# Shaping a nanobody against an Smr domain

The starting design is a 118-residue nanobody that sits across strand, loop and helix residues of its target, an Smr domain-containing protein from a Spirochaetota bacterium.

Target: MIKGNTDNSDEYIIIELSDTIDLHCFHPKDIKGILDEFLDNALTKRYKKVEIIHGKGKSVNKSIVHNYLKQDPRIINFFDKPGNWGTTVVILKNGE

Starting design: QVQLQESGGGLVQPGGSLRLSCAASGSDFSLYNVGWYRQVPGKERELVATITSRGFTVFADSARGRFTISRGNAKNTVYLQMNNLKPEDTAVYYCWSVRTGYNEPATWGQGTQVTVSS

Folding the sequences together gives this model.
């Protein structure tokens, strides 16, 4: 990696970065606002994918997350993470 | 397994500042989502602020603009800077953490009292 006139740019390696937020400890009434901010930040940072931990099964938090994602124009798709960890994978509409 | 040690609570006058610290041992804290809840006796715990392993931050409306949360990964510590404190901020403040990518219960600290009073 070269540190000439592009030092910080060359060290800013663009890989498929992601983030994970755990919502299972948050009050259900706060989840929509947190999701909105989280997804906005992820789009600003050019993430293509994020993960949301909400708990397994038919938890109240999972329902709120999925209902929110169904209507959010910022995402392409979402699905349960393989392995059934109570986590939803979200594919972001990045670089439109 | 991570263990949490809180510090920085105390008595402060309205308008004052406090900095809470949550130091972790036993694991690399940079892999954890970390945050602060507070509880007034007789009420539910409420979110104050959280920071993900990648630096995304969330603040309660009551804290937005007055509080900041930051991560000192080299010191394995998360900080809550509380400015312009009000009597309504009086509560026990709890640090909590949860490992990124795992569906495990959060780890909680024992709490530190913050009292805002003349």
């Amino acid at each position: 990696m070269i540190k000439g006139n592009t030092d910080n740019s060359d060290e800013y390696i663009i890989i498929e970065l992601s983030d994970t937020i755990d919502l299972h400890c948050f009050h259900p009434k706060d989840i929509k606002g947190i999701l909105d901010e989280f997804l906005d930040n992820a789009l600003t940072k050019r993430y293509k994918k994020v993960e949301i931990i909400h708990g397994k099964g038919k938890s109240v938090n999972k329902s709120i997350v999925h209902n929110y994602l169904k209507q959010d124009p910022r995402i392409i798709n979402f699905f349960d993470k393989p392995g059934n960890w109570g986590t939803t994978v979200v594919i972001l509409k990045n670089g439109e | 397994q991570v263990q949490l040690q809180e510090s920085g609570g105390g008595l402060v006058q309205p308008g004052g500042s406090l900095r809470l610290s949550c130091a972790a041992s036993g694991s690399d804290f940079s892999l954890y989502n970390v945050g602060w809840y507070r509880q007034v006796p007789g009420k539910e715990r409420e979110l104050v602020a959280t920071i993900t392993s990648r630096g995304f931050t969330v603040f309660a409306d009551s804290a937005r603009g007055r509080f900041t949360i930051s991560r000192g990964n080299a010191k394995n510590t998360v900080y809550l800077q509380m400015n312009n404190l009000k009597p309504e901020d009086t509560a026990v403040y709890y640090c909590w953490s949860v490992r990124t990518g795992y569906n495990e219960p959060a780890t909680w600290g024992q709490g530190t009292q913050v009292t805002v009073s003349s």

Numbering runs sequentially along each chain, not by an antibody scheme. Binder residues Y37, L47, T50 and W96 gather around the target's loop residue F26. In CDR2, F56 rests against target I21, E37, F38 and N41, while CDR3 reaches target T20 and D22. Framework R64 forms a salt bridge with target E37.

All structures and binding outcomes here are computed, not measured. Each trial alters the best design so far, called the template.

## Trial 1: S53D/Y102F

Problem: Is the S53D/Y102F variant predicted to bind more strongly or weakly than the template?

Solution: Neither, it is about on par. Position 53 loses a faint contact with target D19, while 102 trades a brush with target D22 for a backbone hydrogen bond to target H24. The template stays.

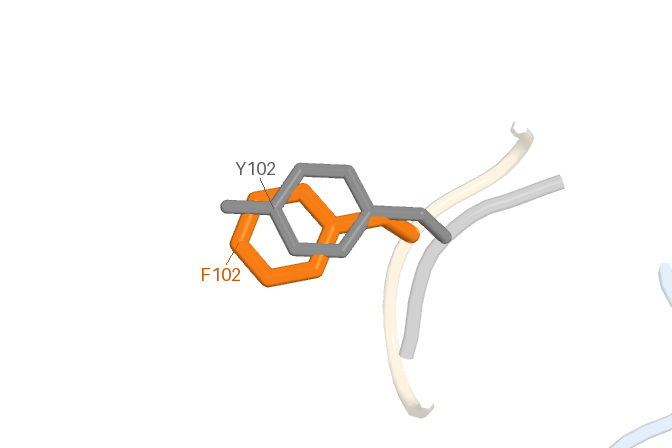
Y102F, with the old binder laid onto the new pose, the old side chain gray and the new orange; target residues, blue elsewhere, are too distant to draw. These views use one predicted model apiece and draw its polar contacts as dashes; the discussion ignores those that don't recur across predictions.

## Trial 2: R54N/G101I

Problem: Will R54N/G101I let the binder engage the target more strongly?

Solution: No, predicted binding is weaker. In the template, R54 hydrogen-bonds to target S18 and K45, and G101 grazes target I53 and W85. The variant cannot be placed reliably, so contacts cannot explain the loss.

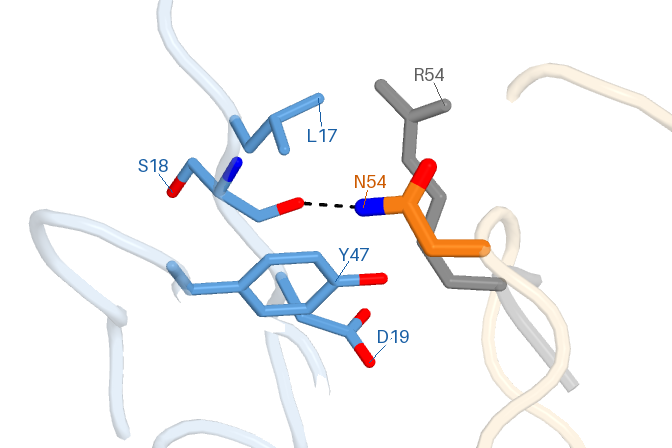
R54N beside target L17, S18, D19 and Y47.

## Trial 3: V98F

Problem: How does V98F change binding?

Solution: It greatly boosts predicted binding. Valine meets only target D22, whereas phenylalanine spans target D22, H24, C25 and F26. The ring probably fills space along this loop that valine leaves open. Binder G101 also gains a backbone hydrogen bond to target D22, though R54 loses some contacts. This becomes the template.

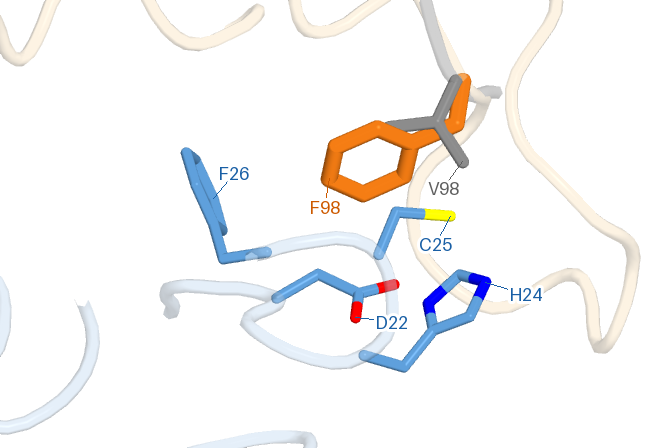
V98F with target D22, H24, C25 and F26, the old binder laid onto the new pose.

## Trial 4: W96L/R99K/G101E

Problem: Is W96L/R99K/G101E a stronger or weaker binder than the template?

Solution: Far weaker, by prediction. The template's W96 lies against target C25 and F26, R99 skims the same loop, and G101 bonds to target D22. Shrinking W96 may cost packing, but the variant has no dependable pose and no substitution can be singled out.

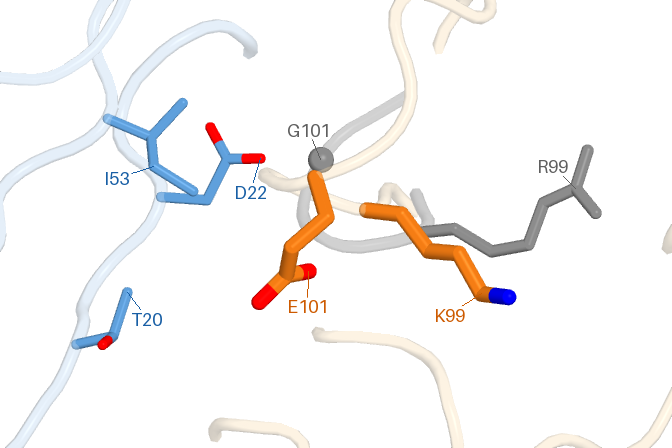
G101E and R99K laid onto the earlier pose, with target T20, D22 and I53.

## Trial 5: F56D/V58D/A106V

Problem: Will F56D/V58D/A106V tighten the binder's hold?

Solution: No, the predicted hold is much weaker, and the pose is uncertain. Previously, F56 and V58 cover a patch including target I21, I34 and E37, while A106 meets target C25. Two aspartates plausibly suit neither the hydrophobic surface nor its acidic neighbour.

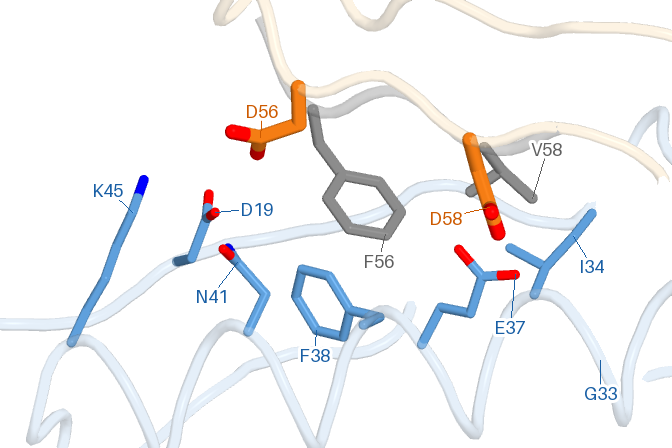
F56D and V58D laid onto the earlier pose, near target I34, E37, F38 and N41.

## Trial 6: T52W/W96K

Problem: What does T52W/W96K do to binding?

Solution: It severely erodes predicted binding. The template's T52 contacts target I21, and W96 contacts target C25 and F26. Tryptophan may be too large at 52, or lysine a poor partner for that nonpolar loop surface. Without a trustworthy pose, both remain guesses.

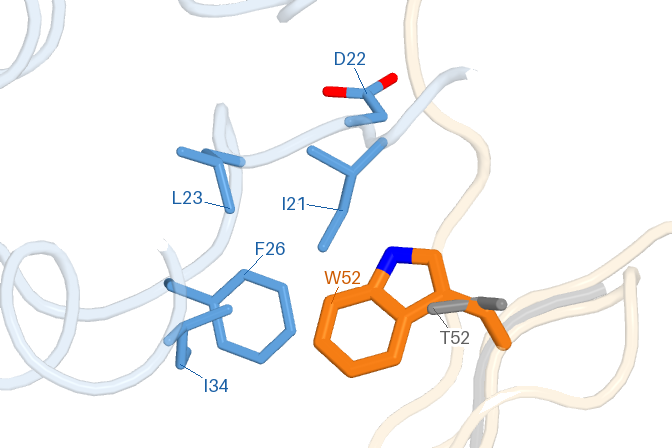
T52W laid onto the earlier pose, near target I21, F26 and I34.

## Trial 7: T52F/R54N

Problem: Does T52F/R54N make a stronger or weaker binder?

Solution: Stronger, in the prediction. F52 keeps threonine's contact with target I21 and extends to target F26, a natural partner for an aromatic ring. N54 hydrogen-bonds to target D19, which the template's arginine only brushes. Either could contribute, and both are carried forward.

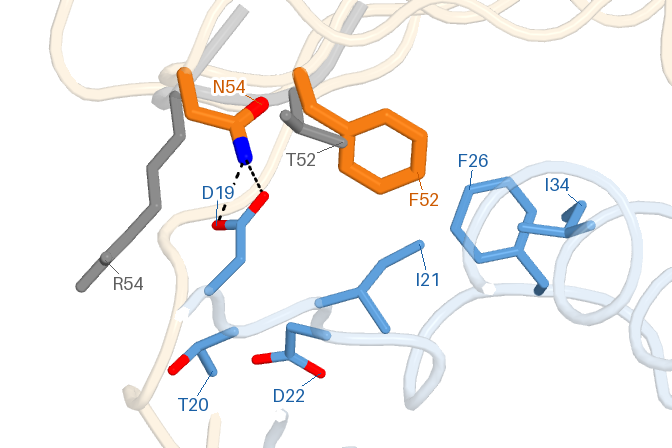
R54N and T52F with target D19, T20, I21, F26 and I34.

## Trial 8: N103D

Problem: Will N103D let the binder engage more strongly?

Solution: No, modelled binding is about the same. Asparagine has no lasting contact, while aspartate forms a salt bridge with target K56. The cost of taking charges out of water may offset their attraction. The template is unchanged.

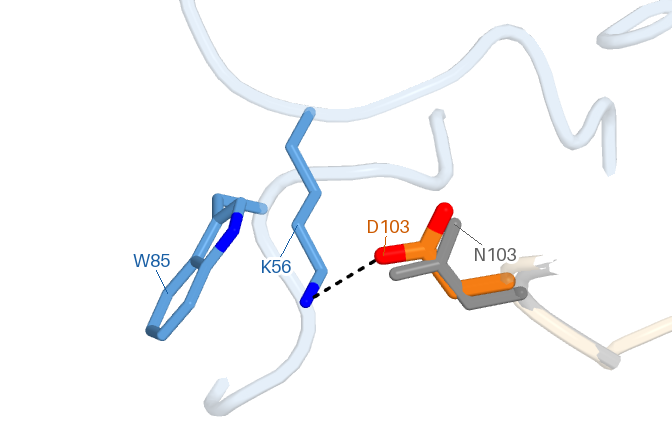
N103D with target K56 and W85.

## Trial 9: N103S

Problem: How does N103S affect binding?

Solution: It leaves predicted binding about as it is. Neither asparagine nor serine holds a consistent target contact, so there seems little to gain or lose. The template keeps N103.

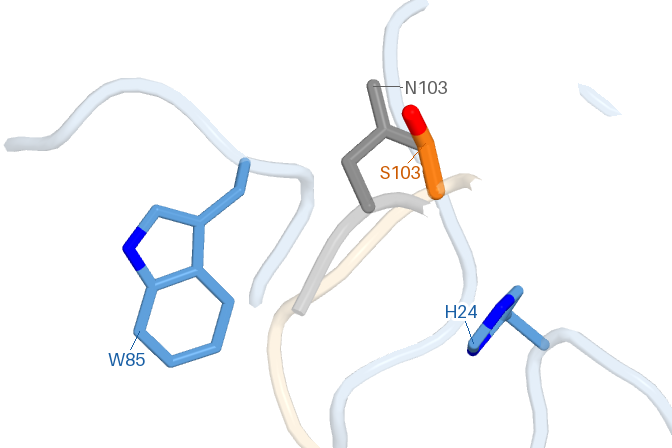
N103S with target H24 and W85.

## Trial 10: V58Y/N103D/E104W

Problem: Is V58Y/N103D/E104W stronger or weaker than the template?

Solution: It is predicted to be stronger. Y58 retains valine's contacts with target I34 and E37 and adds target G33, where the lack of a side chain may let a ring lie close to the helix. D103 only grazes target K56, and position 104 keeps its backbone hydrogen bond to target H24.

Elsewhere, F52 reaches target I34, N54 bonds to the backbone of target T20, and Y102 meets target K56. The trial does not separate the three substitutions, and all enter the template.

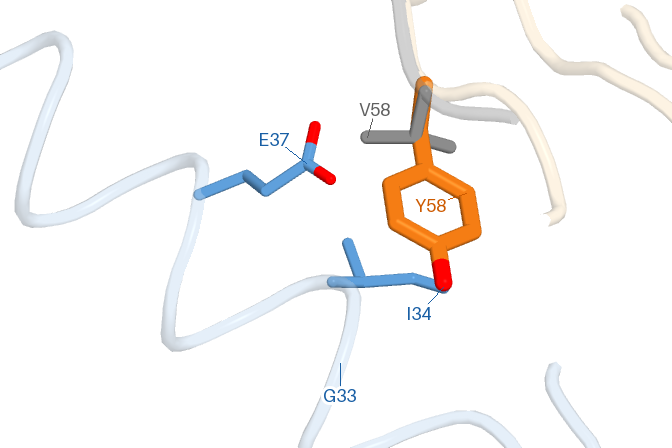
V58Y with target G33, I34 and E37.

## Trial 11: N54Y/F56H/Y58N

Problem: Will N54Y/F56H/Y58N strengthen the interaction?

Solution: No, computed binding is far weaker. Y54 loses the hydrogen bonds to target D19 and T20. H56 bonds to target D19 but leaves the patch phenylalanine covers, and N58 bonds to target E37 but loses target G33. The new polar contacts apparently cannot replace broad aromatic packing.

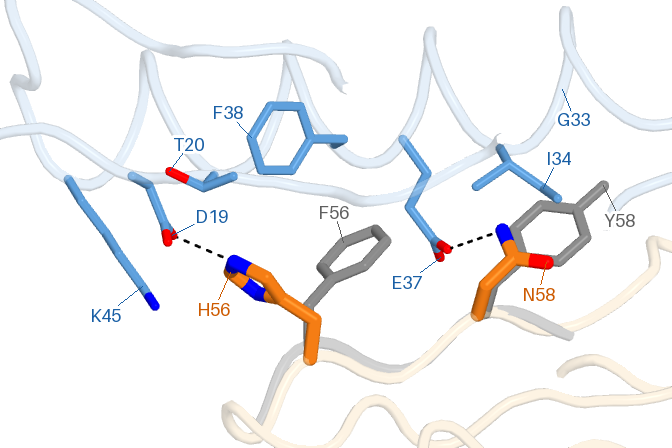
F56H and Y58N near target D19, G33, I34, E37 and F38.

## Trial 12: F52L/N54S

Problem: Briefly, how does F52L/N54S change binding?

Solution: It erodes predicted binding. L52 keeps target I21 but loses target F26 and I34, and S54 gives up asparagine's hydrogen bonds. Binder F56 also slips off target I21. Both smaller side chains seem to fall short of their partners.

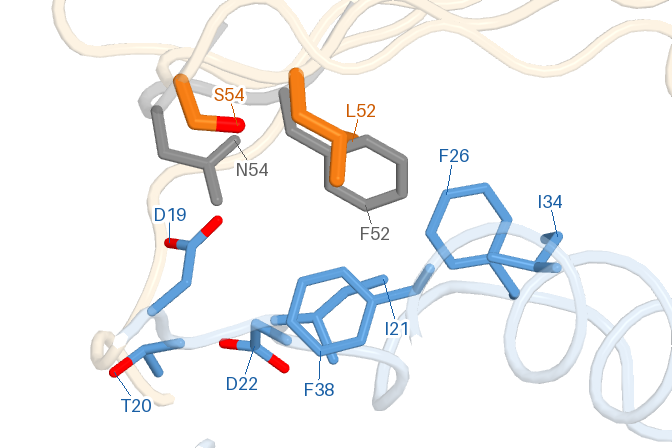
F52L and N54S near target D19, T20, I21, F26 and I34.

## Trial 13: F98V

Problem: Is the F98V variant a stronger or weaker binder?

Solution: Weaker, as modelled. Valine retains target C25 but loses target D22, H24 and F26. This reversal of trial 3 supports the value of a ring here, even after the intervening changes.

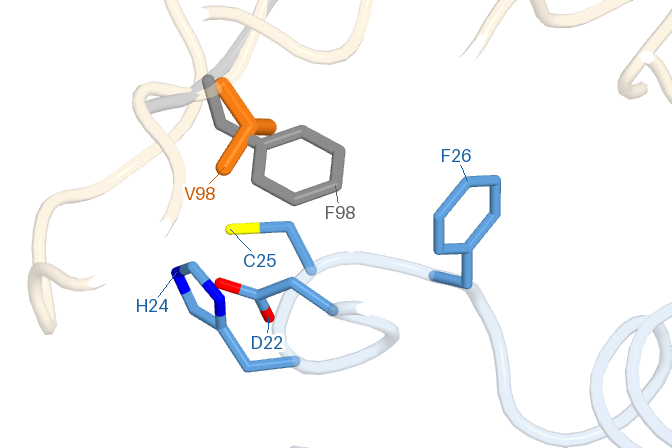
F98V with target D22, H24, C25 and F26.

## Trial 14: Y58L

Problem: Will Y58L help the binder grip the target?

Solution: No, predicted binding falls sharply. Leucine still meets target I34 and E37 but misses target G33, and binder F52 loses target I34. This lone substitution suggests that hydrophobicity is not enough at 58, and that tyrosine's reach and flat shape matter.

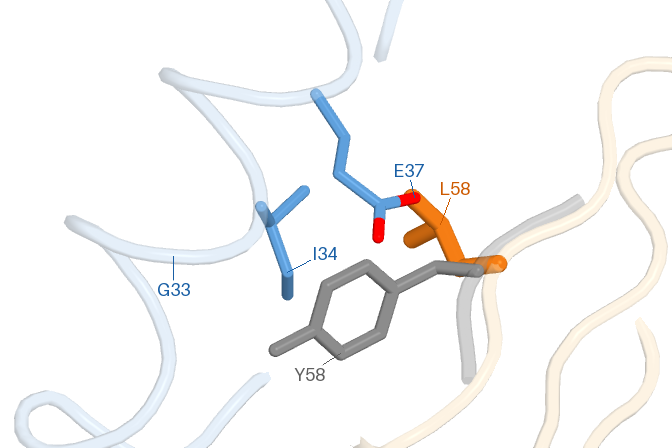
Y58L with target G33, I34 and E37.

## Trial 15: F52T/Y58V/W104D

Problem: What effect does F52T/Y58V/W104D have on binding?

Solution: It erodes predicted binding heavily. T52 loses target F26 and I34 and scarcely reaches target I21, while V58 loses target G33. D104 preserves the backbone bond to target H24, so the missing CDR2 rings are the likelier cause, though this is not isolated.

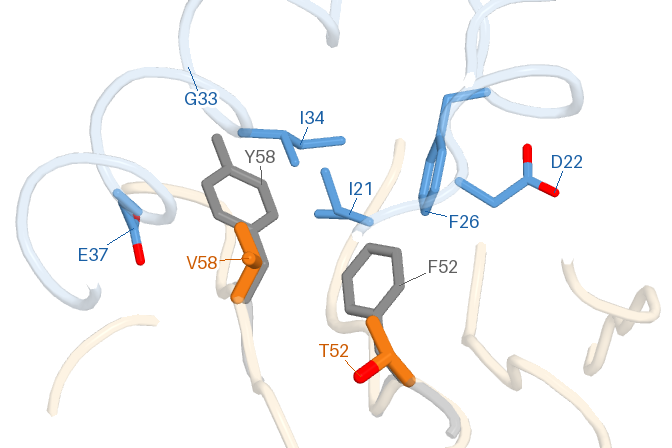
Y58V and F52T near target I21, F26, G33, I34 and E37.

## Trial 16: T50L/F98L/G101M

Problem: Does T50L/F98L/G101M bind more strongly or weakly than the template?

Solution: Much more weakly, by prediction. L50 adds target I34 to its contact with target F26, but L98 loses target D22 and F26, and M101 loses glycine's backbone bonds to target D22 and H24. Binder L47 and W96 also shed loop contacts, suggesting a general loosening there.

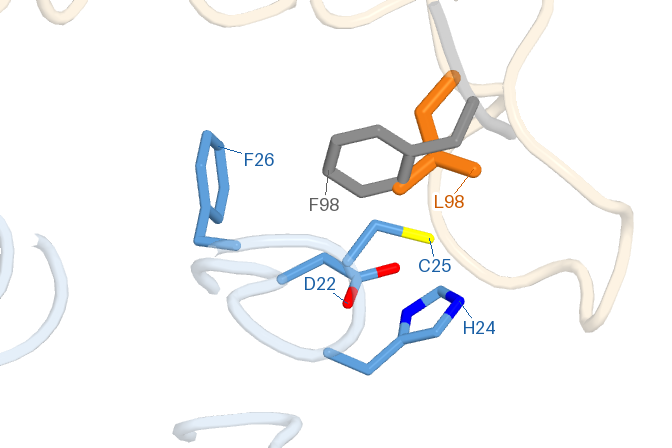
F98L with target D22, H24, C25 and F26.

## Trial 17: G101R

Problem: Will G101R let the binder engage more strongly?

Solution: No, it is expected to bind about as strongly. Arginine keeps the backbone bond to target D22, forms a salt bridge with target E51 and leans on target I53. However, it loses the bond to target H24 and approaches the target's positively charged K81. Gains and losses may cancel, and the template stays.

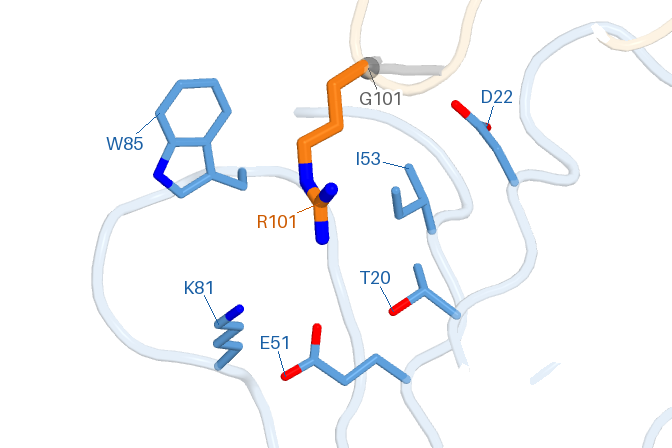
G101R near target D22, E51, I53 and K81.

## The resulting design

The best design carries T52F/R54N/V58Y/V98F/N103D/E104W, from trials 3, 7 and 10. It is predicted to bind far better than the start, with a confidently modelled interface.

Final design: QVQLQESGGGLVQPGGSLRLSCAASGSDFSLYNVGWYRQVPGKERELVATIFSNGFTYFADSARGRFTISRGNAKNTVYLQMNNLKPEDTAVYYCWSFRTGYDWPATWGQGTQVTVSS

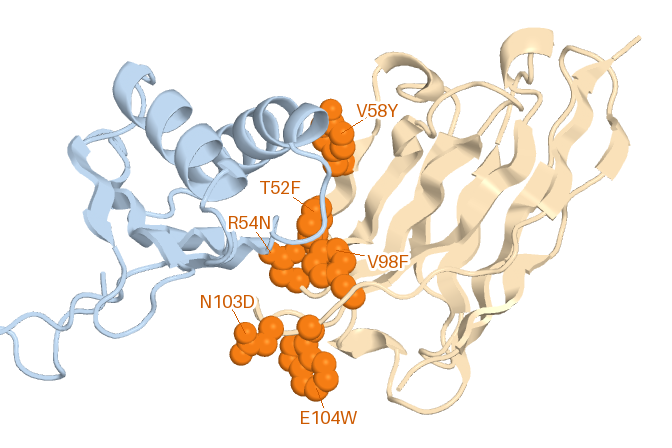
The final complex, with the target pale blue, the binder pale orange and side chains that differ from the start as orange spheres.

## What this target wants

The predictions favor aromatic side chains across two neighbouring surfaces. On the target's D22 to F26 stretch, they prefer phenylalanine to valine at binder position 98, alongside W96 and backbone hydrogen bonds from 101 and 104. Over target I21 and the helix from G33 to N41, they favor binder F52, F56 and Y58, with N54 supplying hydrogen bonds at the edge. The evidence is cleanest for F98 and Y58, each tested by a lone substitution.

They disfavor replacing these rings with smaller, polar or charged side chains. Position 103 is tolerant, and new salt bridges from 101 or 103 bring no clear predicted gain by themselves, so close aromatic packing is the first thing to preserve.